Antibody substitutions against a RelE/ParE family toxin

The target is a type II toxin-antitoxin system RelE/ParE family toxin from Enterobacterales.

Target sequence: MFELLYHPEAAEEVEDLPGALRGKMARLLDQLEQRGNGLRYPLTRPVRDSLFELRASGSDIARTLFVFQKGKRIYILRCFVKKGDKTPPPEIELALKRLEDMTHG

Starting antibody Fv, numbered sequentially along each chain: VH: QVQLVQSGAEVKKPGASVKVSCKASGYTFTHSSINWVRQAPGQGLEWMGWIIVIFDNADYAQKVQGRVTMTADTSTSTAYMDLRSLRSDDTAVYYCARMGGVEHGAALDVWGQGTTVTVSS VL: DIVMTQTPLSLSVTPGQPASISCKSSQSLVYDDGITDLYWYLQKPGQPPQLLIYEASKRVSGVPDRFSGSGSGTDFTLKISRVEAEDVGIYYCMQLANIPITFGQGTKVEIK

The predicted pose of the binder on its target:
Amino acid sequence: MFELLYHPEAAEEVEDLPGALRGKMARLLDQLEQRGNGLRYPLTRPVRDSLFELRASGSDIARTLFVFQKGKRIYILRCFVKKGDKTPPPEIELALKRLEDMTHG
Amino acid sequence: QVQLVQSGAEVKKPGASVKVSCKASGYTFTHSSINWVRQAPGQGLEWMGWIIVIFDNADYAQKVQGRVTMTADTSTSTAYMDLRSLRSDDTAVYYCARMGGVEHGAALDVWGQGTTVTVSS
Amino acid sequence: DIVMTQTPLSLSVTPGQPASISCKSSQSLVYDDGITDLYWYLQKPGQPPQLLIYEASKRVSGVPDRFSGSGSGTDFTLKISRVEAEDVGIYYCMQLANIPITFGQGTKVEIK
């Protein structure tokens, strides 16, 4: 079982997801907590650098950006509603900045 | 420019170990994952594993699990691959490669020049 | 593990003629938003692999437009519209959908 370590703003972003999308993401986060790096395609995807994305799919689309740490810990860095076909570079840069904030960089 | 520079060629006997270095420059090393890929003579590419640099967190391909250690030294921006209990079928060129920048998705977009490791009796 | 199968394994081409290389994966590499974790590399003689095509169809900056990638699901193709002497080498497809990262066997392209 993995421990999810939320950046405070990422925790708020998950809570603020619209209705059904919040439920989908919450279930995916539960699966990530249980399975960690065993949670695979199509639910997770390497994005860029050390970042992975957790993929809530359907008619509405959301993503959660995260990084695996040693000791079965996972840093949850950014959650957003996806408005296009790809993760915008500003989302990546924000996630990396939050990672630095959480690790005293 | 983004660059990965590897240590020089090695000749080893079976049972020995080899440690290959990969020095990064031109980007933020701690943001990246460094992958190790090898290529036996006349053969294709074989992924050996990767390391998430910021956490020194490595995952290994099953074929080399137990014989390999991947590490990173953030103070020198250098990744290392240490392969132990060498066998003749470990003879290969060993590459490091980073997982990509914004433009290239998660591709292995920058590769080191390769390090030839020869294992012979 | 996702198995990547390339055909042909060797290709001898008259200069200026087209070439086509197939790559098949043992499972889908396509996500519900259309992103495809399929990549093409060229390894020229004596050099490390270099990235040509990312996300199945996107050319890396500086790669000539005679290279094009296509495909979806499990079936992918790299095409070279007019093969030139500098295109000689071994072409590999690669997937990133799951660990371990896996490559096709390679397709050696030569000039006749």

Nothing here has been measured in a laboratory: the structures and all effects on binding are computed predictions.

The first mutant is heavy-chain D56Y. In the starting design, our initial template, Asp56 forms a salt bridge with target Lys70 and hydrogen bonds to it through the backbone. The mutant comes out far behind in the prediction and is set aside. It yields no reliable complex to inspect, but tyrosine removes a negative charge beside the lysine and adds a bulky ring, and either could be responsible.

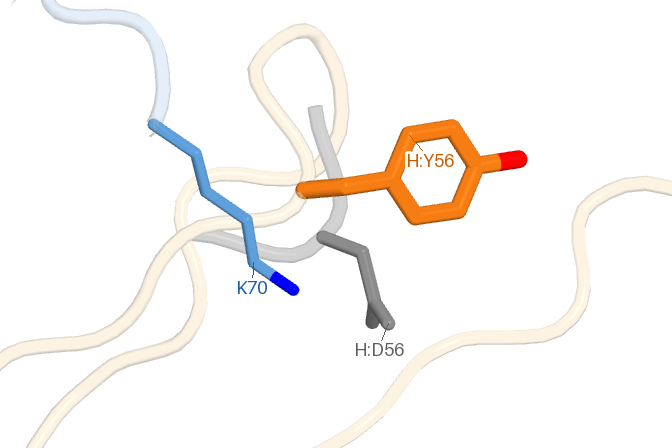
Heavy-chain D56Y laid onto the template's pose, with the old side chain gray, the new one orange and target Lys70 blue. In every panel, a dashed line is a polar contact in that particular model; the discussion ignores those that don't recur across predictions.

Light-chain A97R replaces a small residue that rests against target Tyr41. The substitution is predicted to weaken binding greatly, and the antibody's position on the toxin becomes uncertain. A space that suits a methyl group probably cannot take a long, charged side chain.

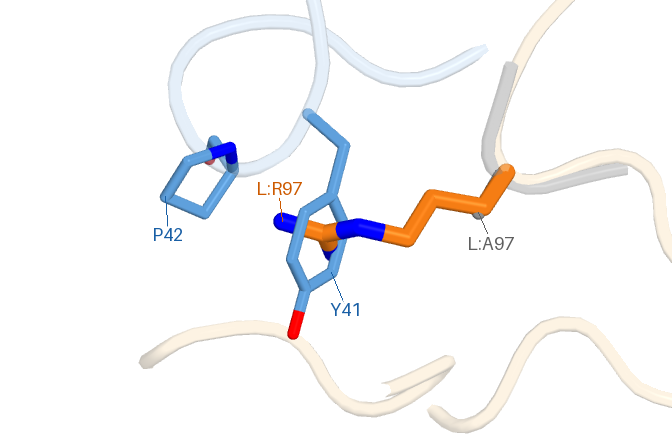
Light-chain A97R overlaid on the template's pose, with target Tyr41 and Pro42.

In light-chain I99D, the original isoleucine hydrogen bonds to target Arg40 through its backbone. The modelled interface deteriorates sharply, leaving no well-defined binding arrangement. A backbone bond does not explain this, since aspartate could make it too. Isoleucine may instead help support its own loop, a role that a charge complementary to the arginine would not replace.

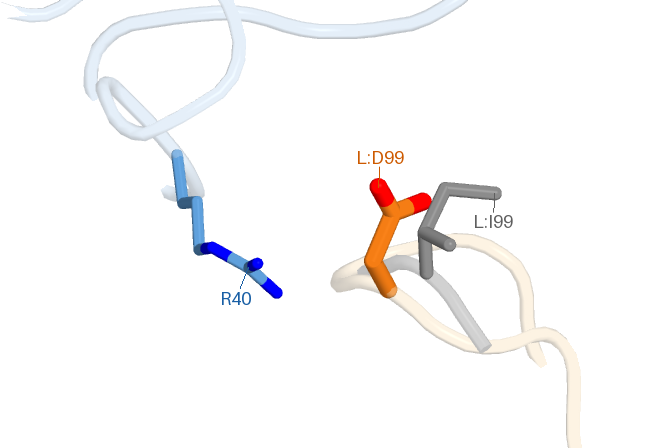
Light-chain I99D beside target Arg40, drawn on the template's pose.

Light-chain D33E lengthens an acidic side chain by one methylene. Asp33, in CDR-L1, forms salt bridges with target Arg55, Arg63 and Lys82. This mutant falls far behind in the prediction and cannot be placed with confidence. Because the charge is unchanged, geometry is the likely cause: the basic cluster seems to need a carboxylate at the distance aspartate provides.

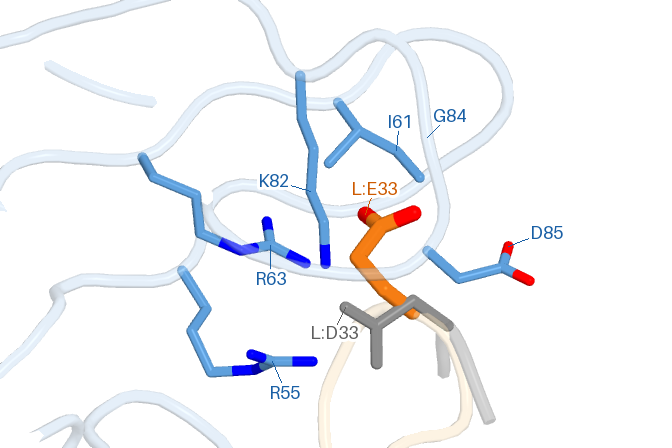
Light-chain D33E on the template's pose, among target residues including Arg55, Arg63 and Lys82.

Heavy-chain F55V alters CDR-H2, where Phe55 lies against target Val67, Phe68, Gln69, Tyr75, Leu99 and Thr103. Predicted binding is much weaker, and no dependable complex emerges. The phenyl ring spans a largely hydrophobic patch built from strands and a helix, and valine is presumably too short to cover it.

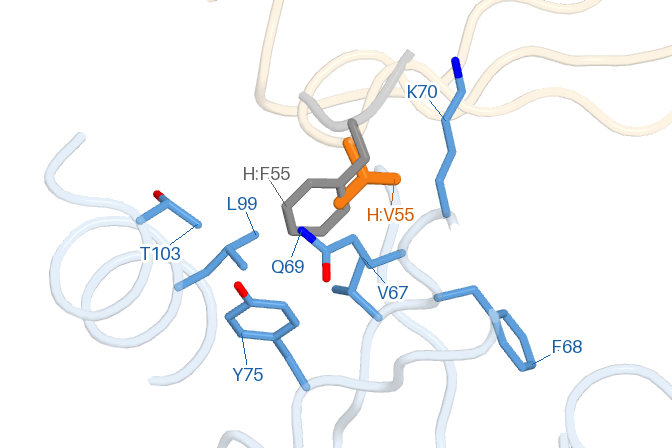
Heavy-chain F55V set into the template's pose, near target Val67, Phe68, Tyr75 and Leu99.

Heavy-chain A106G removes a methyl group from CDR-H3. Ala106 touches target Pro46 and Val47 and shares a backbone-to-backbone hydrogen bond with the valine. The modelled interface deteriorates severely, to the point that new contacts cannot be assigned. Glycine could keep the hydrogen bond, so lost packing and a more flexible loop are the more plausible explanations.

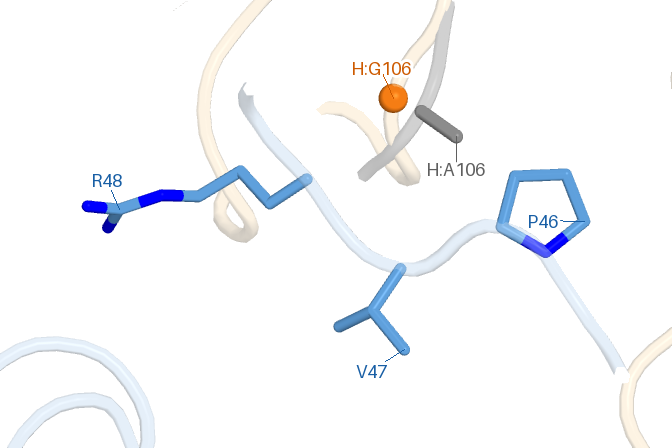
Heavy-chain A106G superimposed on the template's pose, with target Pro46, Val47 and Arg48.

Heavy-chain F55I puts isoleucine in place of the ring that contacts target Val67, Phe68, Tyr75 and their neighbours. It comes out far behind in the prediction, without a settled binding mode. Isoleucine is larger than valine and strongly hydrophobic, which suggests that this patch depends on shape and reach as well as hydrophobicity.

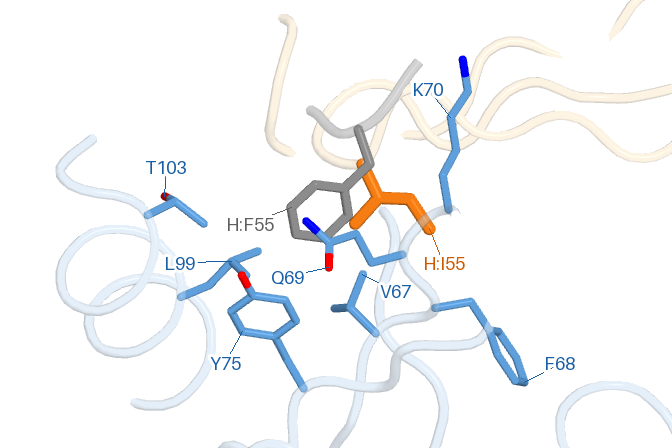
Heavy-chain F55I on the template's pose, facing target Val67, Phe68, Tyr75 and Leu99.

Heavy-chain G105E adds an acidic side chain where glycine only grazes target Val47 and Arg48. The modelled interface improves, and this mutant becomes the template. Glu105 forms a salt bridge with target Arg45, and heavy-chain His104 now meets target Pro89. Meanwhile, light-chain Glu55 loses its own bridge to Arg45, and heavy-chain Val102 loses contact with target Arg48. The gain probably reflects the net effect of this rearrangement, in which the arginine exchanges one acidic partner for another.

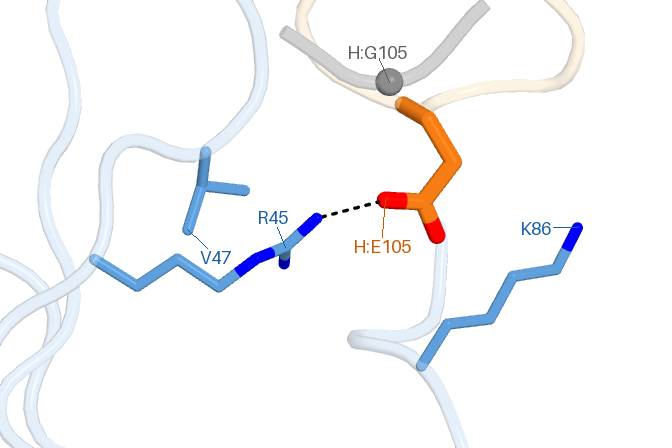
Heavy-chain G105E with target Arg45, Val47 and Lys86.

Light-chain V30L changes a residue whose backbone hydrogen bonds to target Tyr41. The mutant comes out about level in the prediction, so the template keeps valine. Leu30 makes the same bond and adds no other contact. With the interaction running through the main chain, a similar hydrophobic side chain apparently serves equally well.

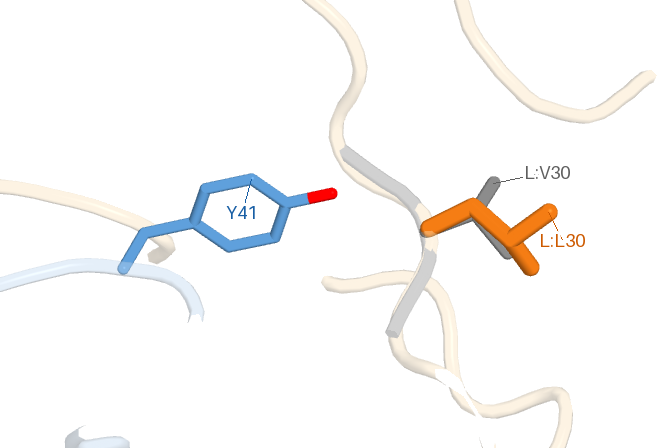
Light-chain V30L next to target Tyr41.

Light-chain Y31A concerns the adjacent residue, a tyrosine that nestles against target Tyr41, Pro42, Arg45 and Arg55. It is predicted to weaken binding substantially, and the resulting complex is too uncertain to interpret. A tyrosine ring offers a broad face to aromatic, proline and arginine side chains, and alanine probably leaves most of that surface uncovered.

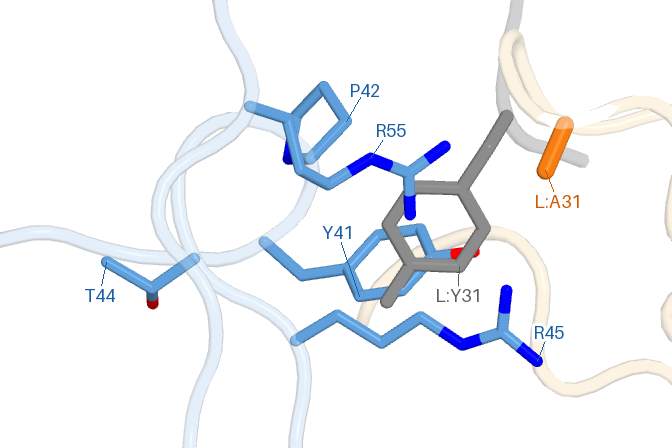
Light-chain Y31A with target Tyr41, Pro42, Thr44, Arg45 and Arg55.

Light-chain D33W exchanges the aspartate paired with target Arg55, Arg63 and Lys82 for a large aromatic residue. The modelled interface deteriorates markedly, with no trustworthy placement of the antibody. Tryptophan can stack against positively charged groups, but it cannot form salt bridges and needs much more room. Together with D33E, this suggests that the site favors both negative charge and a short side chain.

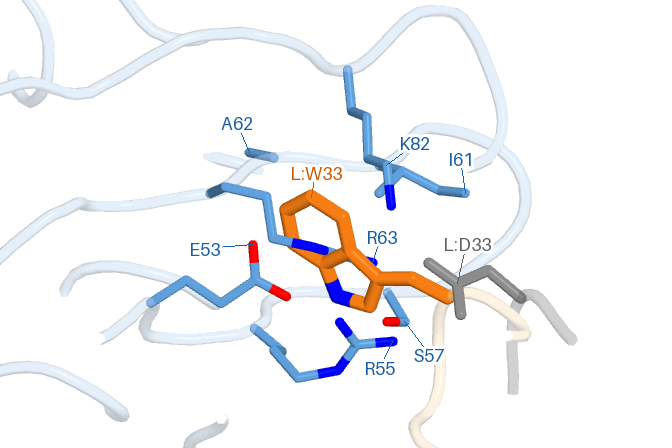
Light-chain D33W laid onto the template's pose, near target Arg55, Arg63 and Lys82.

Light-chain D37E extends an aspartate that forms a salt bridge with target Arg45. In the prediction it lands far behind the template, and its contacts remain unresolved. The extra methylene may carry the carboxylate past its best position or crowd heavy-chain Glu105, which engages the same arginine. A chemically conservative substitution can still be a large geometric one.

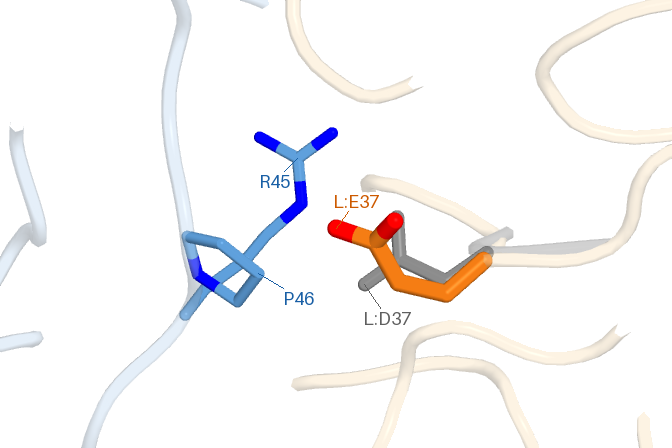
Light-chain D37E with target Arg45 and Pro46, shown in the template's pose.

Heavy-chain S32E introduces glutamate where serine makes only glancing contact with target Asp49 and Ser50. Binding is predicted to weaken greatly. There is no reliable structure to show why, but a larger, negative side chain near target Asp49 would be expected to cause repulsion and crowding. Compare heavy-chain position 105, where an added glutamate has an arginine to pair with.

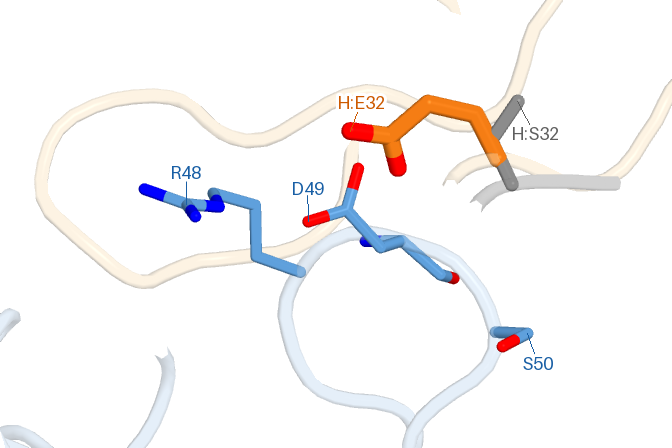
Heavy-chain S32E overlaid on the template's pose, beside target Arg48, Asp49 and Ser50.

Heavy-chain H31N replaces a CDR-H1 histidine that touches target Leu96, hydrogen bonds to target Glu100 and uses its backbone to bond with target Ser50. The mutant comes out far behind in the prediction, with no convincing bound arrangement. Asparagine can form hydrogen bonds, but its polar amide may offer too little nonpolar surface to this face of the target helix.

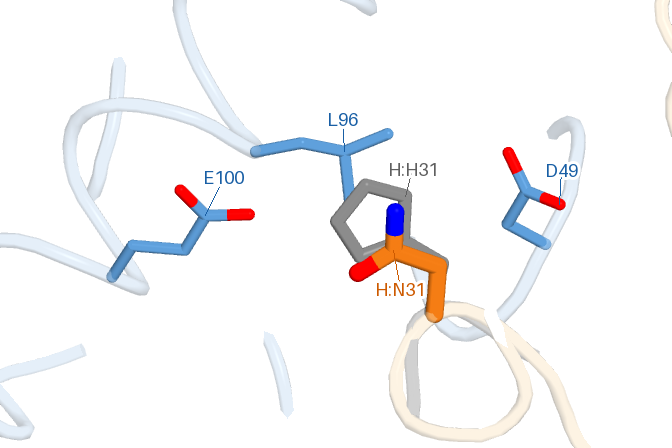
Heavy-chain H31N on the template's pose, with target Asp49, Leu96 and Glu100.

Heavy-chain H31T starts from the same histidine and its contacts with target Ser50, Leu96 and Glu100. It is predicted to strengthen binding and joins G105E in the template. Thr31 keeps the backbone bonds to Ser50, gives up the Leu96 contact and the Glu100 hydrogen bond, and instead packs against target Leu99 and Glu100. Nearby, heavy-chain Ser33 gains a hydrogen bond to the backbone of target Asp49, and heavy-chain Ile52 reaches target Ser50. Threonine is compact yet has a methyl group that asparagine lacks, so it may let the loop settle closer while still packing against the helix.

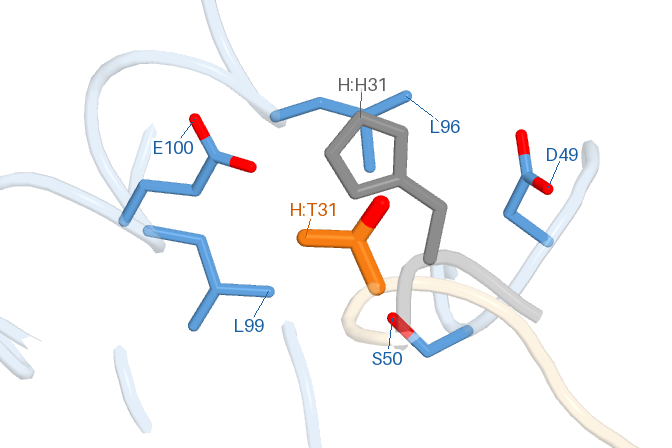
Heavy-chain H31T with target Asp49, Ser50, Leu96, Leu99 and Glu100.

Heavy-chain F55L places leucine where phenylalanine covers the target patch around Val67, Phe68, Tyr75 and Leu99. The modelled interface deteriorates steeply, and the binding orientation is left in doubt. Leucine branches at the same carbon as phenylalanine, yet it fares poorly, as valine and isoleucine do. The simplest inference is that the patch needs the breadth and flatness of an aromatic ring.

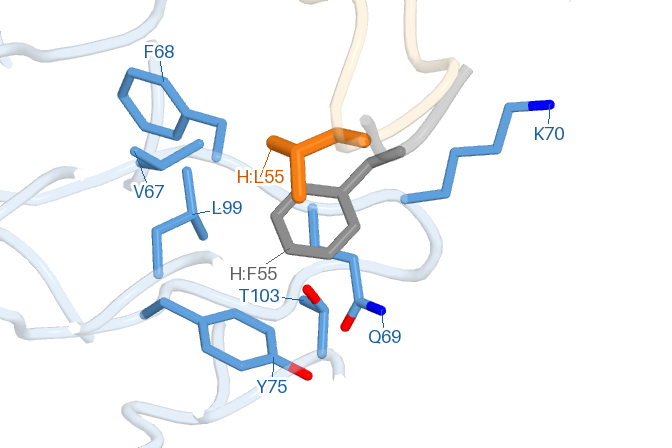
Heavy-chain F55L drawn on the template's pose, near target Val67, Phe68, Tyr75 and Leu99.

Heavy-chain T30R changes a threonine that has no persistent contact with the target. The mutant comes out ahead in the prediction and becomes the template. Arg30 forms a salt bridge with target Glu100 and hydrogen bonds to both the side chain and the backbone of target Thr103. Its length and positive charge probably let it engage a stretch of helix beyond the reach of Thr30, without sacrificing an existing contact.

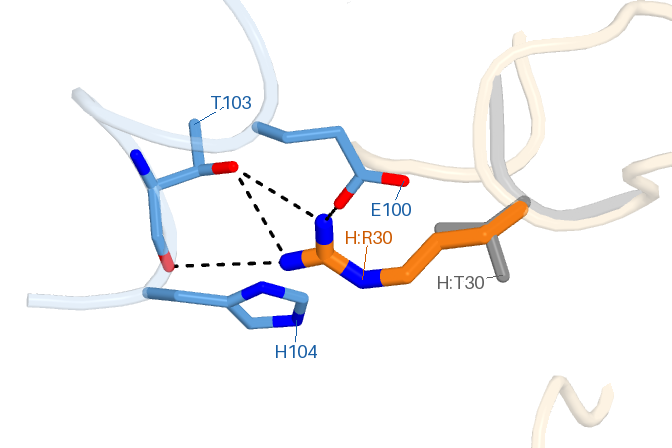
Heavy-chain T30R with target Glu100, Thr103 and His104.

The best design overall carries heavy-chain T30R+H31T+G105E and an unchanged light chain. It comes out far ahead of the starting design in the prediction, and its interface is modelled with confidence.

Final sequence: VH: QVQLVQSGAEVKKPGASVKVSCKASGYTFRTSSINWVRQAPGQGLEWMGWIIVIFDNADYAQKVQGRVTMTADTSTSTAYMDLRSLRSDDTAVYYCARMGGVEHEAALDVWGQGTTVTVSS VL: DIVMTQTPLSLSVTPGQPASISCKSSQSLVYDDGITDLYWYLQKPGQPPQLLIYEASKRVSGVPDRFSGSGSGTDFTLKISRVEAEDVGIYYCMQLANIPITFGQGTKVEIK

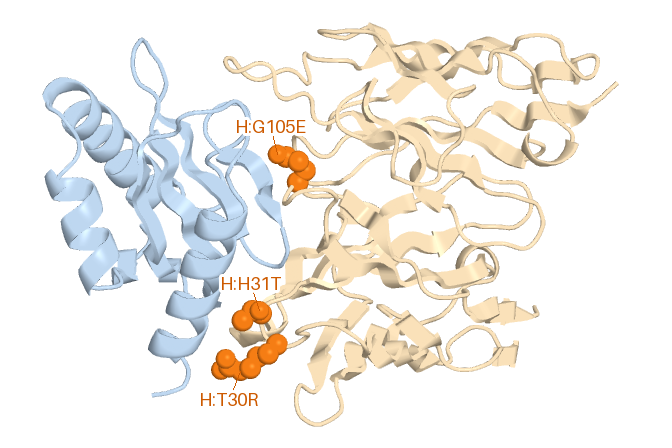
The whole final complex, with the target pale blue, the antibody pale orange and the side chains that differ from the start as orange spheres.

Against the basic surface of this target, the predictions favor acidic side chains of carefully matched length. Light-chain Asp33 meets target Arg55, Arg63 and Lys82, while light-chain Asp37 and heavy-chain Glu105 share target Arg45. They also favor aromatic rings at heavy-chain position 55, against the target patch around Phe68 and Leu99, and at light-chain position 31, beside target Tyr41 and Pro42. Along the target helix bearing Leu99, Glu100 and Thr103, the preferred combination is a compact threonine at heavy-chain position 31 and a long, positive arginine at position 30.

The predictions also favor keeping alanine at light-chain position 97 and heavy-chain position 106, and retaining heavy-chain Asp56 and light-chain Ile99, although the backbone contacts of that last pair in the final complex do not explain their importance. Light-chain position 30 accepts valine or leucine. The changes to avoid, on this computed evidence, are lengthening light-chain Asp33 or Asp37, trading either aromatic anchor for a smaller aliphatic residue, putting asparagine at heavy-chain position 31, adding bulk where a small residue already fits, and bringing a negative charge close to target Asp49.